Reshaping an antibody against the flagellar protein FliT

The target is FliT from a Candidatus Manganitrophaceae bacterium: MSELTIYKTICCLSEDLLLFAKTGAWDEMITTEEKRRALIEQVKMLSENGRLTEKESGQKVDLIQRILSADTETKTWVEQRMILLQNGFKTERRLLKTYGSHALS

The starting binder is an antibody Fv, made of a VH and a VL chain: VH: EVQLVESGGGVVQPGGSLRLSCVASGFDFDMSNMNWVRQAPGKGLEWVAFVRPRDNIKYYAESVRGRFTISRDDSKNTVFLQMDSLRPEDTAIYYCAKNDFPRGGYRFHTGLEHWGQGTLVTVSS VL: QSALTQPASVSGSPGQSITISCTGTSSNIGRYDLVSWYRQHPGEAPKAIIFDVSYRPSGISNRFSGSKFGNTASLTISGLQAEDEADYYCAALGPKTQWLFGGGTKVTVL

Structure prediction before any mutation:
């Protein structure tokens, strides 16, 4: 699987996470984050050894910006949910430990 | 420039079948949800189905579940709608549409940003 | 029956502002900020004008604005012009990941 193909998949999963955060689909978030985490580790190893054309490098930058934008908004939704779930559900607490580390600090 | 071009509409008898195609260009097709939305003559819009990129998960309106099959071929930038067991109430213009994120923004949205021109399906005796 | 309720028609004079309502339930419009609006001129495909309650896509005039209160979303068209005469549809995400459309509103410019 090429570096760019992996970034495209990560981007789709990141946008899925945002939708799931907005709609309260927390169990789907856990599954999706597990898939995304594995792909992030895989792409880190390919980036160390990969060669991209100038066009592919531009596409990678665009994908990374989309990923970061989705992540920033997702963290906002998760943080708002954490405030509402002070004594909350076990599932949401697992997501906050895994996903929103800065918001918990 | 984003373009979505539907084809495959026509006249068919009840119980018949048609296969619609939508050829896409001007965007990363393998990153987009692809949708079919229909509009019966003189009526409003009705969402029919969509298919996700990458994992190929499919969703259907209850009115078409079990009769229609959405599929995609990312190598040809094409989404399909296989329509079986057609009924007179399936008569409509069928639009291909995609949902995408705004370029340059961090906002997520699920709206149907781009639509094709539609293809007419008529189911009559 | 449309899952989302819109008035059948709304009219206004050039230069005026009009508002189109879209009423759902606490399990769709009232639950999610995932409301979109589409304009359709006769014989044409729908065109997106508002996403996520209030976001305007590039190329859409700032005369169009969206909002939501409770279970009701609203589309406001200010500075009404002849080309605004069209059918307008709202859409929202339903609780089973289905897309729900309103029945449409015909806007007439007097």
């Amino acid at each position: 699987m090429s570096e760019l193909t992996i970034y495209k998949t990560i981007c789709c999963l990141s946008e899925d996470l945002l939708l799931f955060a907005k709609t309260g689909a927390w169990d789907e978030m856990i599954t999706t984050e597990e898939k995304r985490r594995a792909l992030i580790e895989q792409v880190k190893m390919l980036s160390e050894n990969g060669r991209l054309t100038e066009k592919e490098s531009g596409q990678k930058v665009d994908l990374i910006q989309r990923i970061l934008s989705a992540d920033t908004e997702t963290k906002t939704w998760v943080e708002q949910r954490m405030i509402l779930l002070q004594n909350g559900f076990k599932t949401e607490r697992r997501l906050l430990k895994t996903y929103g580390s800065h918001a918990l600090s | 420039e984003v373009q979505l071009v539907e084809s495959g509409g026509g006249v068919v008898q009840p119980g018949g079948s048609l296969r619609l195609s939508c050829v896409a260009s001007g965007f990363d097709f393998d990153m987009s949800n692809m949708n079919w939305v229909r509009q019966a003559p003189g009526k409003g819009l009705e969402w029919v189905a969509f298919v996700r990129p990458r994992d190929n998960i499919k969703y259907y309106a209850e009115s078409v579940r079990g009769r229609f099959t959405i599929s995609r071929d990312d190598s040809k930038n094409t989404v399909f709608l296989q329509m079986d067991s057609l009924r007179p109430e399936d008569t409509a213009i069928y639009y291909c549409a995609k949902n995408d994120f705004p370029r340059g923004g961090y906002r997520f949205h699920t709206g149907l940003e781009h639509w094709g021109q539609g293809t007419l399906v008529t189911v009559s005796s | 029956q449309s899952a989302l309720t819109q008035p059948a028609s709304v009219s206004g004079s050039p230069g005026q502002s009009i508002t189109i309502s879209c009423t759902g339930t606490s399990s769709n419009i009232g639950r999610y900020d995932l409301v979109s609006w589409y304009r359709q001129h006769p014989g044409e495909a729908p065109k997106a004008i508002i996403f996520d309650v209030s976001y305007r896509p590039s190329g859409i005039s700032n005369r169009f604005s969206g909002s939501k209160f409770g279970n009701t979303a609203s589309l406001t068209i200010s500075g009404l012009q002849a080309e605004d005469e069209a059918d307008y549809y709202c859409a929202a995400l339903g609780p089973k990941t289905q897309w729900l459309f309103g029945g449409g509103t015909k806007v007439t410019v007097l």

The site is largely helical, with the target's Cys11, Cys12, Leu18 and Leu19 lying among charged residues such as Lys8, Glu15, Asp16 and Lys22. Binder residues are marked VH or VL and numbered sequentially along each chain; unmarked residues belong to the target. All structures and outcomes here are a model's predictions, unverified by experiment. Each mutant is compared with the parent sequence, meaning the best design so far.

The first mutant swaps VH Asp28 to Asn, VH Asp30 to Tyr and VL Tyr32 to Gln. VH Asp28 has no steady contact, VH Asp30 forms a salt bridge with Lys8, and VL Tyr32 rests on Thr23. In the computational screen, these swaps are predicted to weaken binding sharply. No reliable pose emerges, but losing the charge opposite Lys8 is a plausible cause.

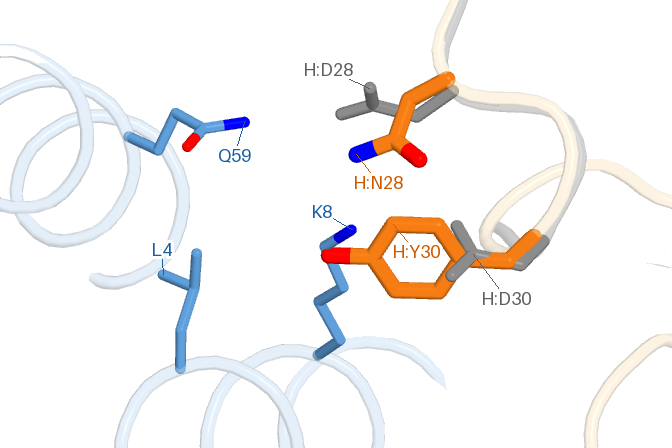
VH Asp30 to Tyr and VH Asp28 to Asn near Leu4, Lys8 and Gln59, with old side chains gray, new ones orange and target residues blue. In every panel, a dashed line is a polar contact in that particular model; only those that persist from model to model count as bonds in the text.

Next come VH Arg54 to Tyr, VH Phe101 to Ser and VL Tyr32 to Leu, replacing residues that touch Cys12, Glu15 and Thr23, respectively. Introduced into this binder, they are a roughly neutral change for predicted binding, so the parent sequence stays. The tyrosine covers Thr9 as well as Cys12, and the leucine keeps Thr23. The serine lets go of Glu15, but VH Pro102 picks it up, which may compensate.

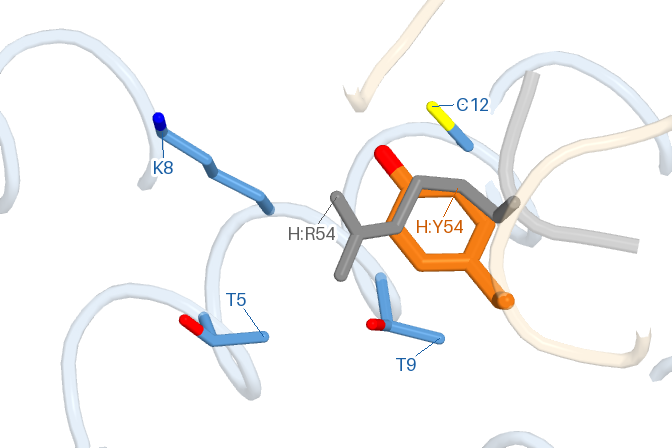
VH Arg54 to Tyr beside Thr5, Lys8, Thr9 and Cys12.

Another mutant combines VH Phe101 to Asn, VH Arg107 to Phe and VL Leu93 to Val. VH Phe101 lies against Glu15, while VH Arg107 grazes Ser69 and Glu73, and VL Leu93 grazes Leu19 and Thr23. Relative to the parent sequence, the set is likely detrimental to binding. The model cannot place it with confidence, though phenylalanine seems a poorer neighbor than arginine for acidic Glu73.

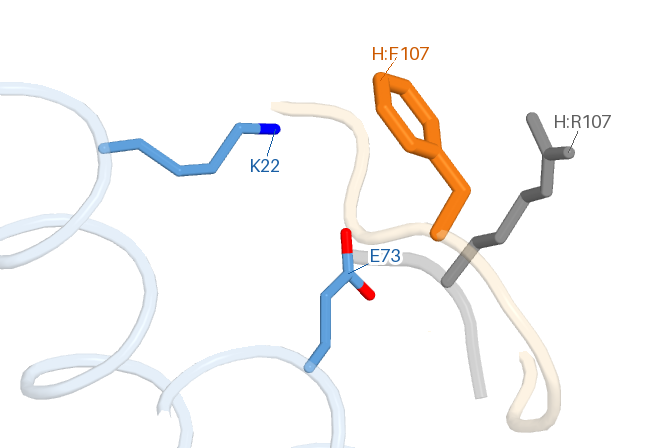
VH Arg107 to Phe near Lys22 and Glu73.

Now take VH Arg52 to Gly, VH Asp55 to Ser and VH Tyr106 to Gly. VH Arg52 pairs with Asp16, VH Asp55 sits close to that same negative charge, and VH Tyr106 lies on Ser69 with a backbone hydrogen bond. Once these swaps are introduced, the modelled interaction weakens. The pose is uncertain, but removing a salt bridge and a ring probably costs more than easing the repulsion returns.

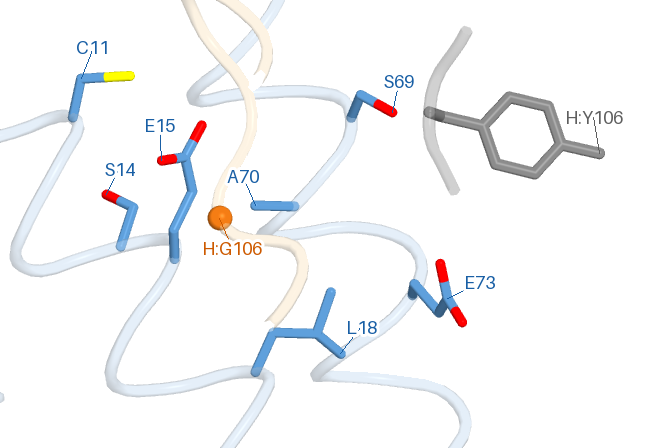
VH Tyr106 to Gly near Glu15, Leu18, Ser69 and Glu73.

VH Asp30 to Gln, VH Arg52 to His and VH Phe101 to His alter the partners of Lys8, Asp16 and Glu15. Predicted binding after these swaps is much weaker, with no trustworthy pose. Glutamine is neutral and histidine mostly so, which suggests that neither can stand in for a charged partner.

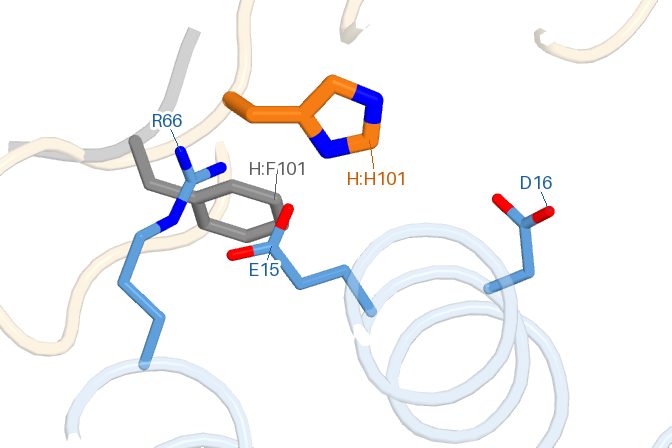
VH Phe101 to His among Glu15, Asp16 and Arg66.

The following mutant carries VH Arg52 to Ala, VH Phe108 to Thr and VL Tyr32 to Trp. Besides the residues facing Asp16 and Thr23, this changes a ring that spans Glu15, Leu18 and Leu19, at a position whose backbone hydrogen bonds to Lys22 and Glu73. The combination is a large predicted loss for binding. No dependable structure results; the missing salt bridge and reduced cover over the leucines could both contribute.

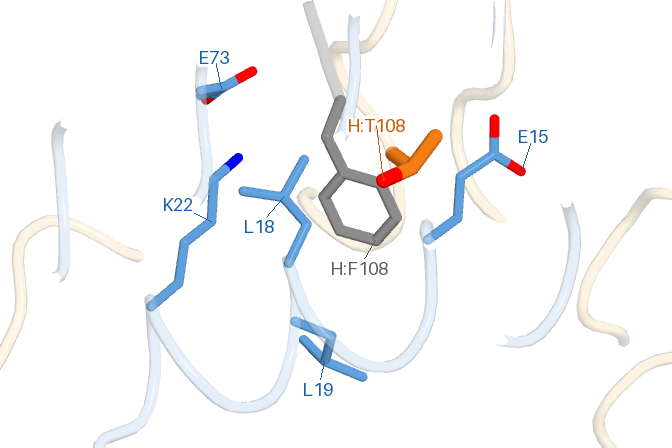
VH Phe108 to Thr facing Glu15, Leu18, Leu19, Lys22 and Glu73.

VH Asp28 to Glu is then paired with VH Arg54 to Tyr. The aspartate has no lasting partner, and the arginine touches Cys12. In the screen, the pair is predicted to strengthen binding, and it becomes the parent sequence. The longer glutamate reaches Arg66 for a salt bridge. The tyrosine lies across Thr9, Cys12 and Leu13 and hydrogen bonds to Asp16, suiting a patch that is partly greasy and partly polar. It also appeared in the earlier neutral mutant, so it cannot take sole credit.

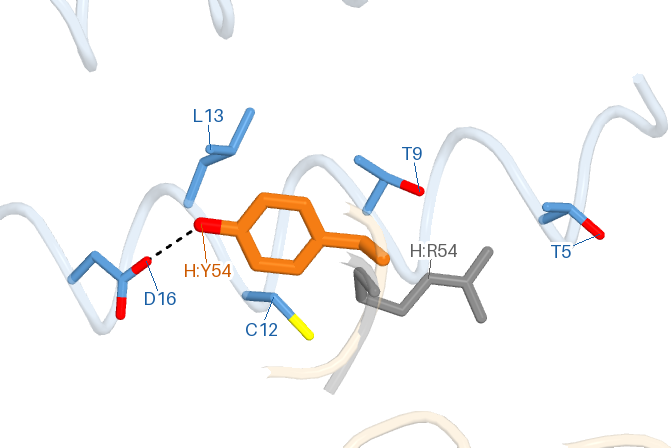
VH Arg54 to Tyr alongside Thr9, Cys12, Leu13 and Asp16.

On this background come VH Tyr106 to Lys, VL Tyr32 to Phe and VL Leu93 to Phe. The tyrosines touch Ser69 and Thr23, the latter with a hydrogen bond to the target's backbone, and the leucine brushes Leu19. Introduced together, the swaps are a predicted setback for binding. VL Phe32 meets Lys22 and Thr23, and VL Phe93 meets Leu19, but the lysine finds no partner. The hydrogen bond to Thr23 goes, as does VH Tyr54's to Asp16, and the added packing apparently cannot make up for these losses.

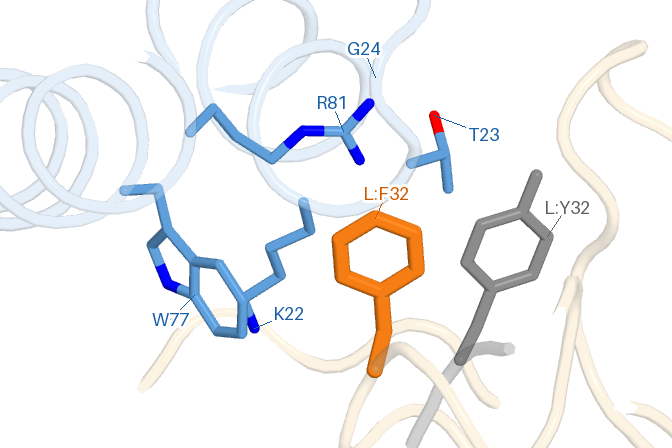
VL Tyr32 to Phe near Lys22, Thr23, Trp77 and Arg81.

Consider VH Asp30 to Glu, VH Asp55 to Asn and VH Tyr106 to His, whose originals pair with Lys8, skim Lys35 and rest on Ser69. This mutant is likely detrimental to binding. The glutamate keeps the salt bridge and the asparagine hydrogen bonds to Asp16, but the histidine makes no steady contact. The binder also shifts, separating VH Glu28 from Arg66 and breaking VH Tyr54's hydrogen bond, which may explain the decline.

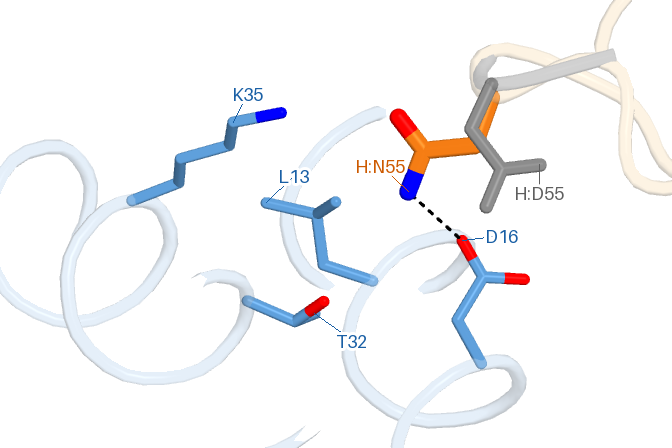
VH Asp55 to Asn near Leu13, Asp16, Thr32 and Lys35.

VH Glu28 to Asp, VH Tyr54 to Gly and VL Leu34 to Ser change the partner of Arg66, the ring over Cys12, and a residue just touching Leu19 and Thr23. Once they are introduced, the predicted interaction weakens greatly and the placement becomes unreliable. Glycine offers neither packing nor a side-chain hydrogen bond, and aspartate probably falls short of Arg66.

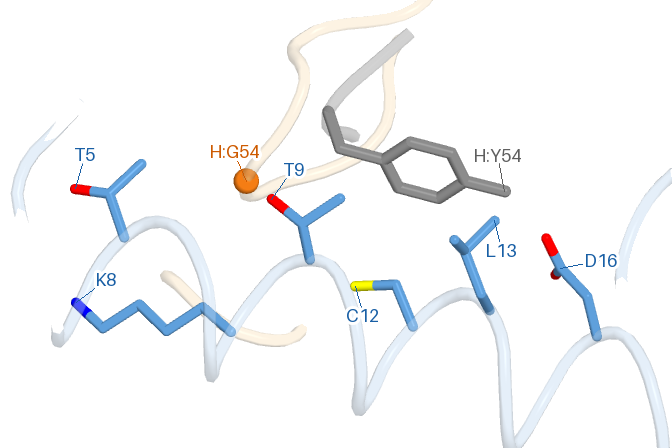
VH Tyr54 to Gly opposite Thr9, Cys12, Leu13 and Asp16.

Next are VH Arg52 to Ile, VH Phe101 to Arg and VH Phe108 to Tyr. The old arginine pairs with Asp16, both phenylalanines touch Glu15, and VH Phe108 also covers Leu19. Computed binding after these swaps is weaker. In a shifted pose, the isoleucine touches Asp16 and Phe20, and the tyrosine extends to Leu18. However, Asp16 loses its salt bridge and its hydrogen bond from VH Tyr54, while the new arginine approaches positive Arg66. Poorer charge matching seems to outweigh the extra packing.

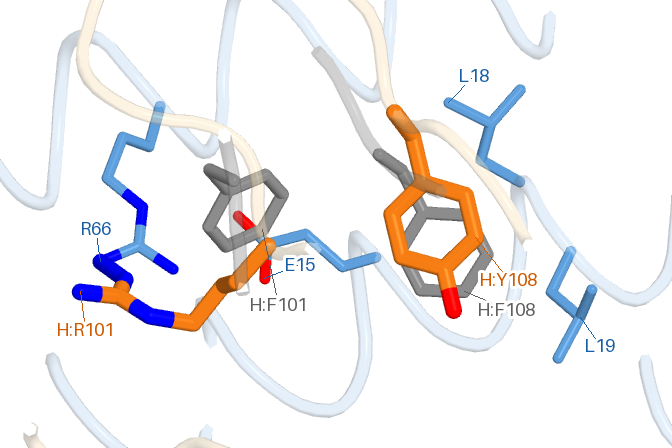
VH Phe108 to Tyr and VH Phe101 to Arg with Glu15, Leu18, Leu19 and Arg66.

VH Arg52 to Thr, VH Tyr106 to Glu and VL Leu34 to Val replace the partners of Asp16 and Ser69 and the light touch on Leu19 and Thr23. Together they are a predicted loss for binding. The pose moves, with the valine meeting Lys22 and the glutamate left without a partner. Threonine touches Asp16 but cannot balance its charge, and VH Tyr54 again loses its hydrogen bond, so neglect of Asp16 is a likely factor.

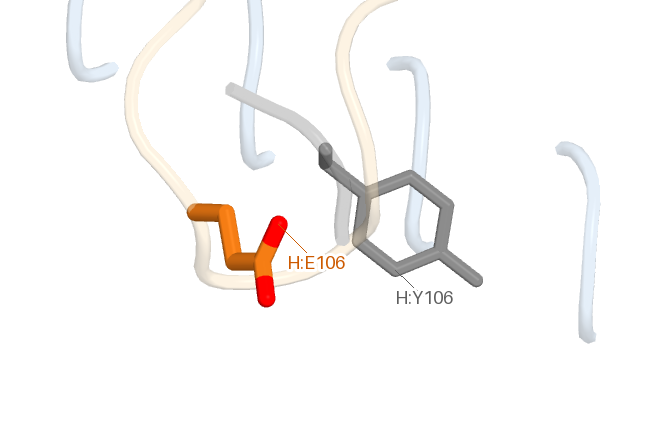
VH Tyr106 to Glu, with no target residue close enough to be drawn.

Another mutant has VH Asp30 to His, VL Tyr32 to Lys and VL Leu34 to Asp. VH Asp30 holds Lys8, and both VL residues sit by Thr23, with the leucine also skimming Leu19. In the screen, these swaps are predicted to weaken binding severely. No convincing pose is found. Plausibly, Lys8 misses its partner, the new lysine repels Lys22, and aspartate suits Leu19 poorly.

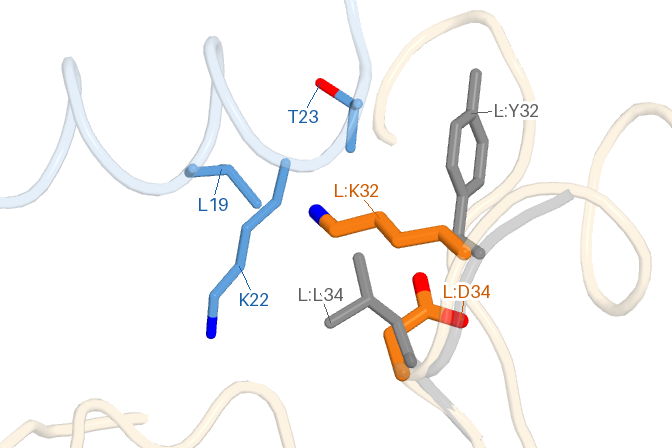
VL Tyr32 to Lys and VL Leu34 to Asp near Leu19, Lys22 and Thr23.

VH Thr110 to Phe, VH Glu113 to Asp and VL Thr97 to Arg change residues in the third binding loop of each chain. VH Thr110 only grazes Leu19, and the others have no steady contact. Introduced into this binder, they are a large improvement for predicted binding, and all pass into the parent sequence. The phenylalanine covers Glu15, Leu18 and Leu19, while the arginine lies on Leu19 and forms salt bridges with Glu15 and Asp16. The aspartate stays clear of the target. The pose adjusts, bringing the backbone of VH Phe101 and VH Pro102 into hydrogen bonds with Arg66. Burying the leucines while pairing the neighboring acids probably drives the gain, though no swap is tested alone.

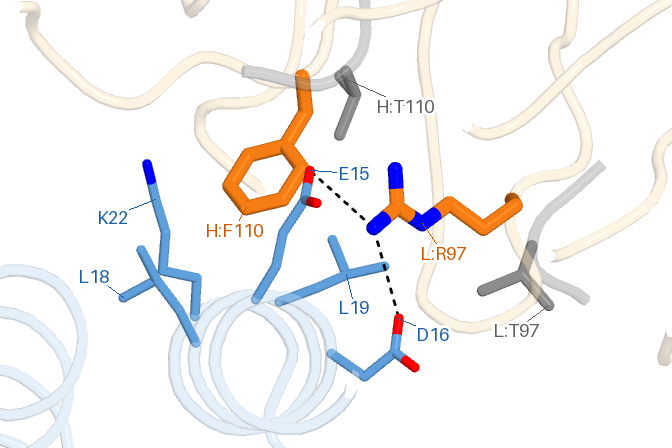
VH Thr110 to Phe and VL Thr97 to Arg against Glu15, Asp16, Leu18 and Leu19.

VH Phe101 to Arg is now tried with VL Asp33 to Asn. The phenylalanine touches Cys11, Glu15 and Arg66, and the aspartate has no steady partner. Relative to the parent sequence, the pair is likely detrimental to binding. The asparagine stays unengaged, and the arginine touches Cys12 and pairs with Glu15, but again sits near Arg66. That repulsion may be why the pose shifts and VH Pro102 loses its hydrogen bond.

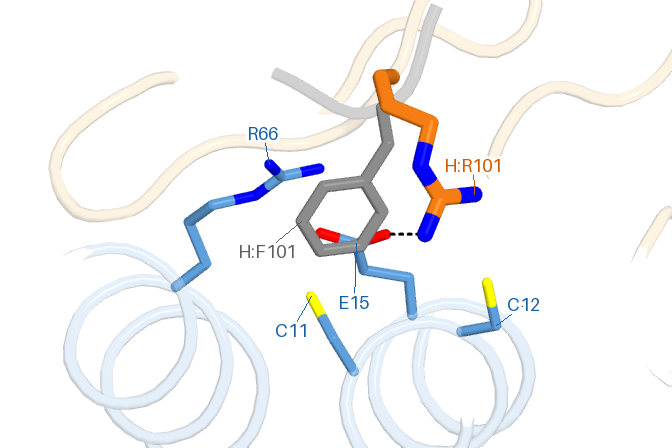
VH Phe101 to Arg among Cys11, Cys12, Glu15 and Arg66.

Then come VH Phe101 to Ala, VH Arg103 to Ser and VL Tyr32 to His. VH Phe101 spans Cys11, Glu15 and Arg66, VH Arg103 lies near the like charge of Arg66, and VL Tyr32 rests on Thr23. Once these swaps are introduced, the modelled interaction strengthens, giving a new parent sequence. Neither small residue holds a steady contact, but the histidine touches Lys22, Thr23 and Trp77, and VH Tyr106 settles against Asp62 and Gln65. Relieved repulsion and this new packing seem to outweigh the losses, which include VH Glu28's salt bridge.

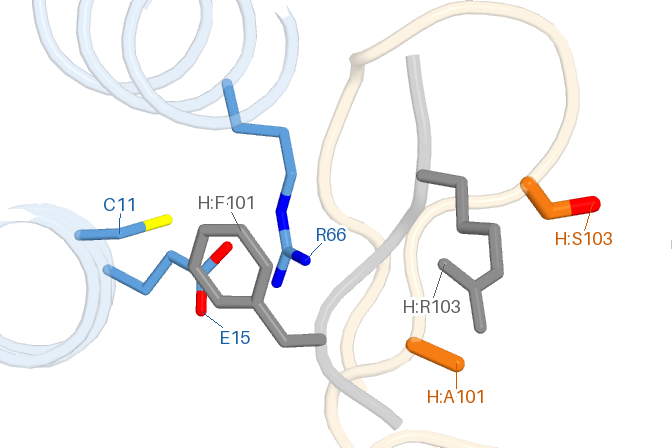
VH Phe101 to Ala and VH Arg103 to Ser near Cys11, Glu15 and Arg66.

VH Arg107 to Lys, VH Phe108 to Val and VL Leu34 to Ile alter a salt bridge with Glu73 and packing on Glu15 and Lys22. Predicted binding after these swaps is about the same, and they are not kept. Valine and isoleucine preserve the packing, while lysine only skims Glu73. VL Arg97 trades Asp16 for the target's Glu28. With VH Phe110 covering the leucines, a ring at VH position 108 appears dispensable.

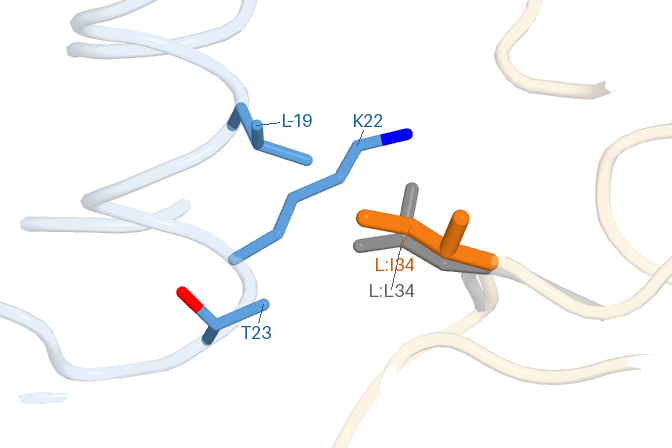
VL Leu34 to Ile beside Leu19, Lys22 and Thr23.

The best design overall is predicted to bind far better than the start, in a confidently modelled pose. It carries VH Glu28, Tyr54, Ala101, Ser103, Phe110 and Asp113, with VL His32 and Arg97: VH: EVQLVESGGGVVQPGGSLRLSCVASGFEFDMSNMNWVRQAPGKGLEWVAFVRPYDNIKYYAESVRGRFTISRDDSKNTVFLQMDSLRPEDTAIYYCAKNDAPSGGYRFHFGLDHWGQGTLVTVSS VL: QSALTQPASVSGSPGQSITISCTGTSSNIGRHDLVSWYRQHPGEAPKAIIFDVSYRPSGISNRFSGSKFGNTASLTISGLQAEDEADYYCAALGPKRQWLFGGGTKVTVL

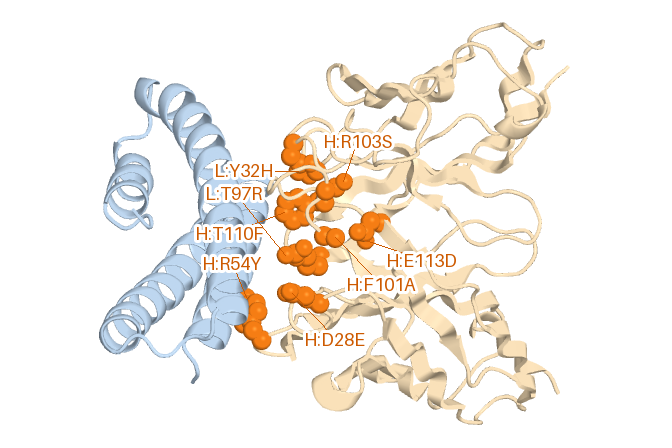
The final complex, with the target pale blue, the binder pale orange and the changed side chains as orange spheres.

The predictions favor a binder that covers this target's greasy patches and matches the charges around them. That means an aromatic ring at VH 110 over Leu18 and Leu19, tyrosine at VH 54 across Thr9, Cys12 and Leu13, and methionine at VH 31 by Cys11 and Cys12. It also means aspartate at VH 30 for Lys8, and arginines at VH 52 and VL 97 for Asp16. At the edges, the favored design has VH Tyr106 by Asp62 and Gln65, VH Arg107 by Glu73, and VL His32 and VL Asp33 against Lys22 and Trp77.

The predictions argue against positive charge near Arg66, where small neutral residues at VH 101 and 103 are accepted. They also discourage replacing VH Asp30, VH Arg52 or VH Tyr106: every mutant that does so fares worse in the model, though always in company with other swaps.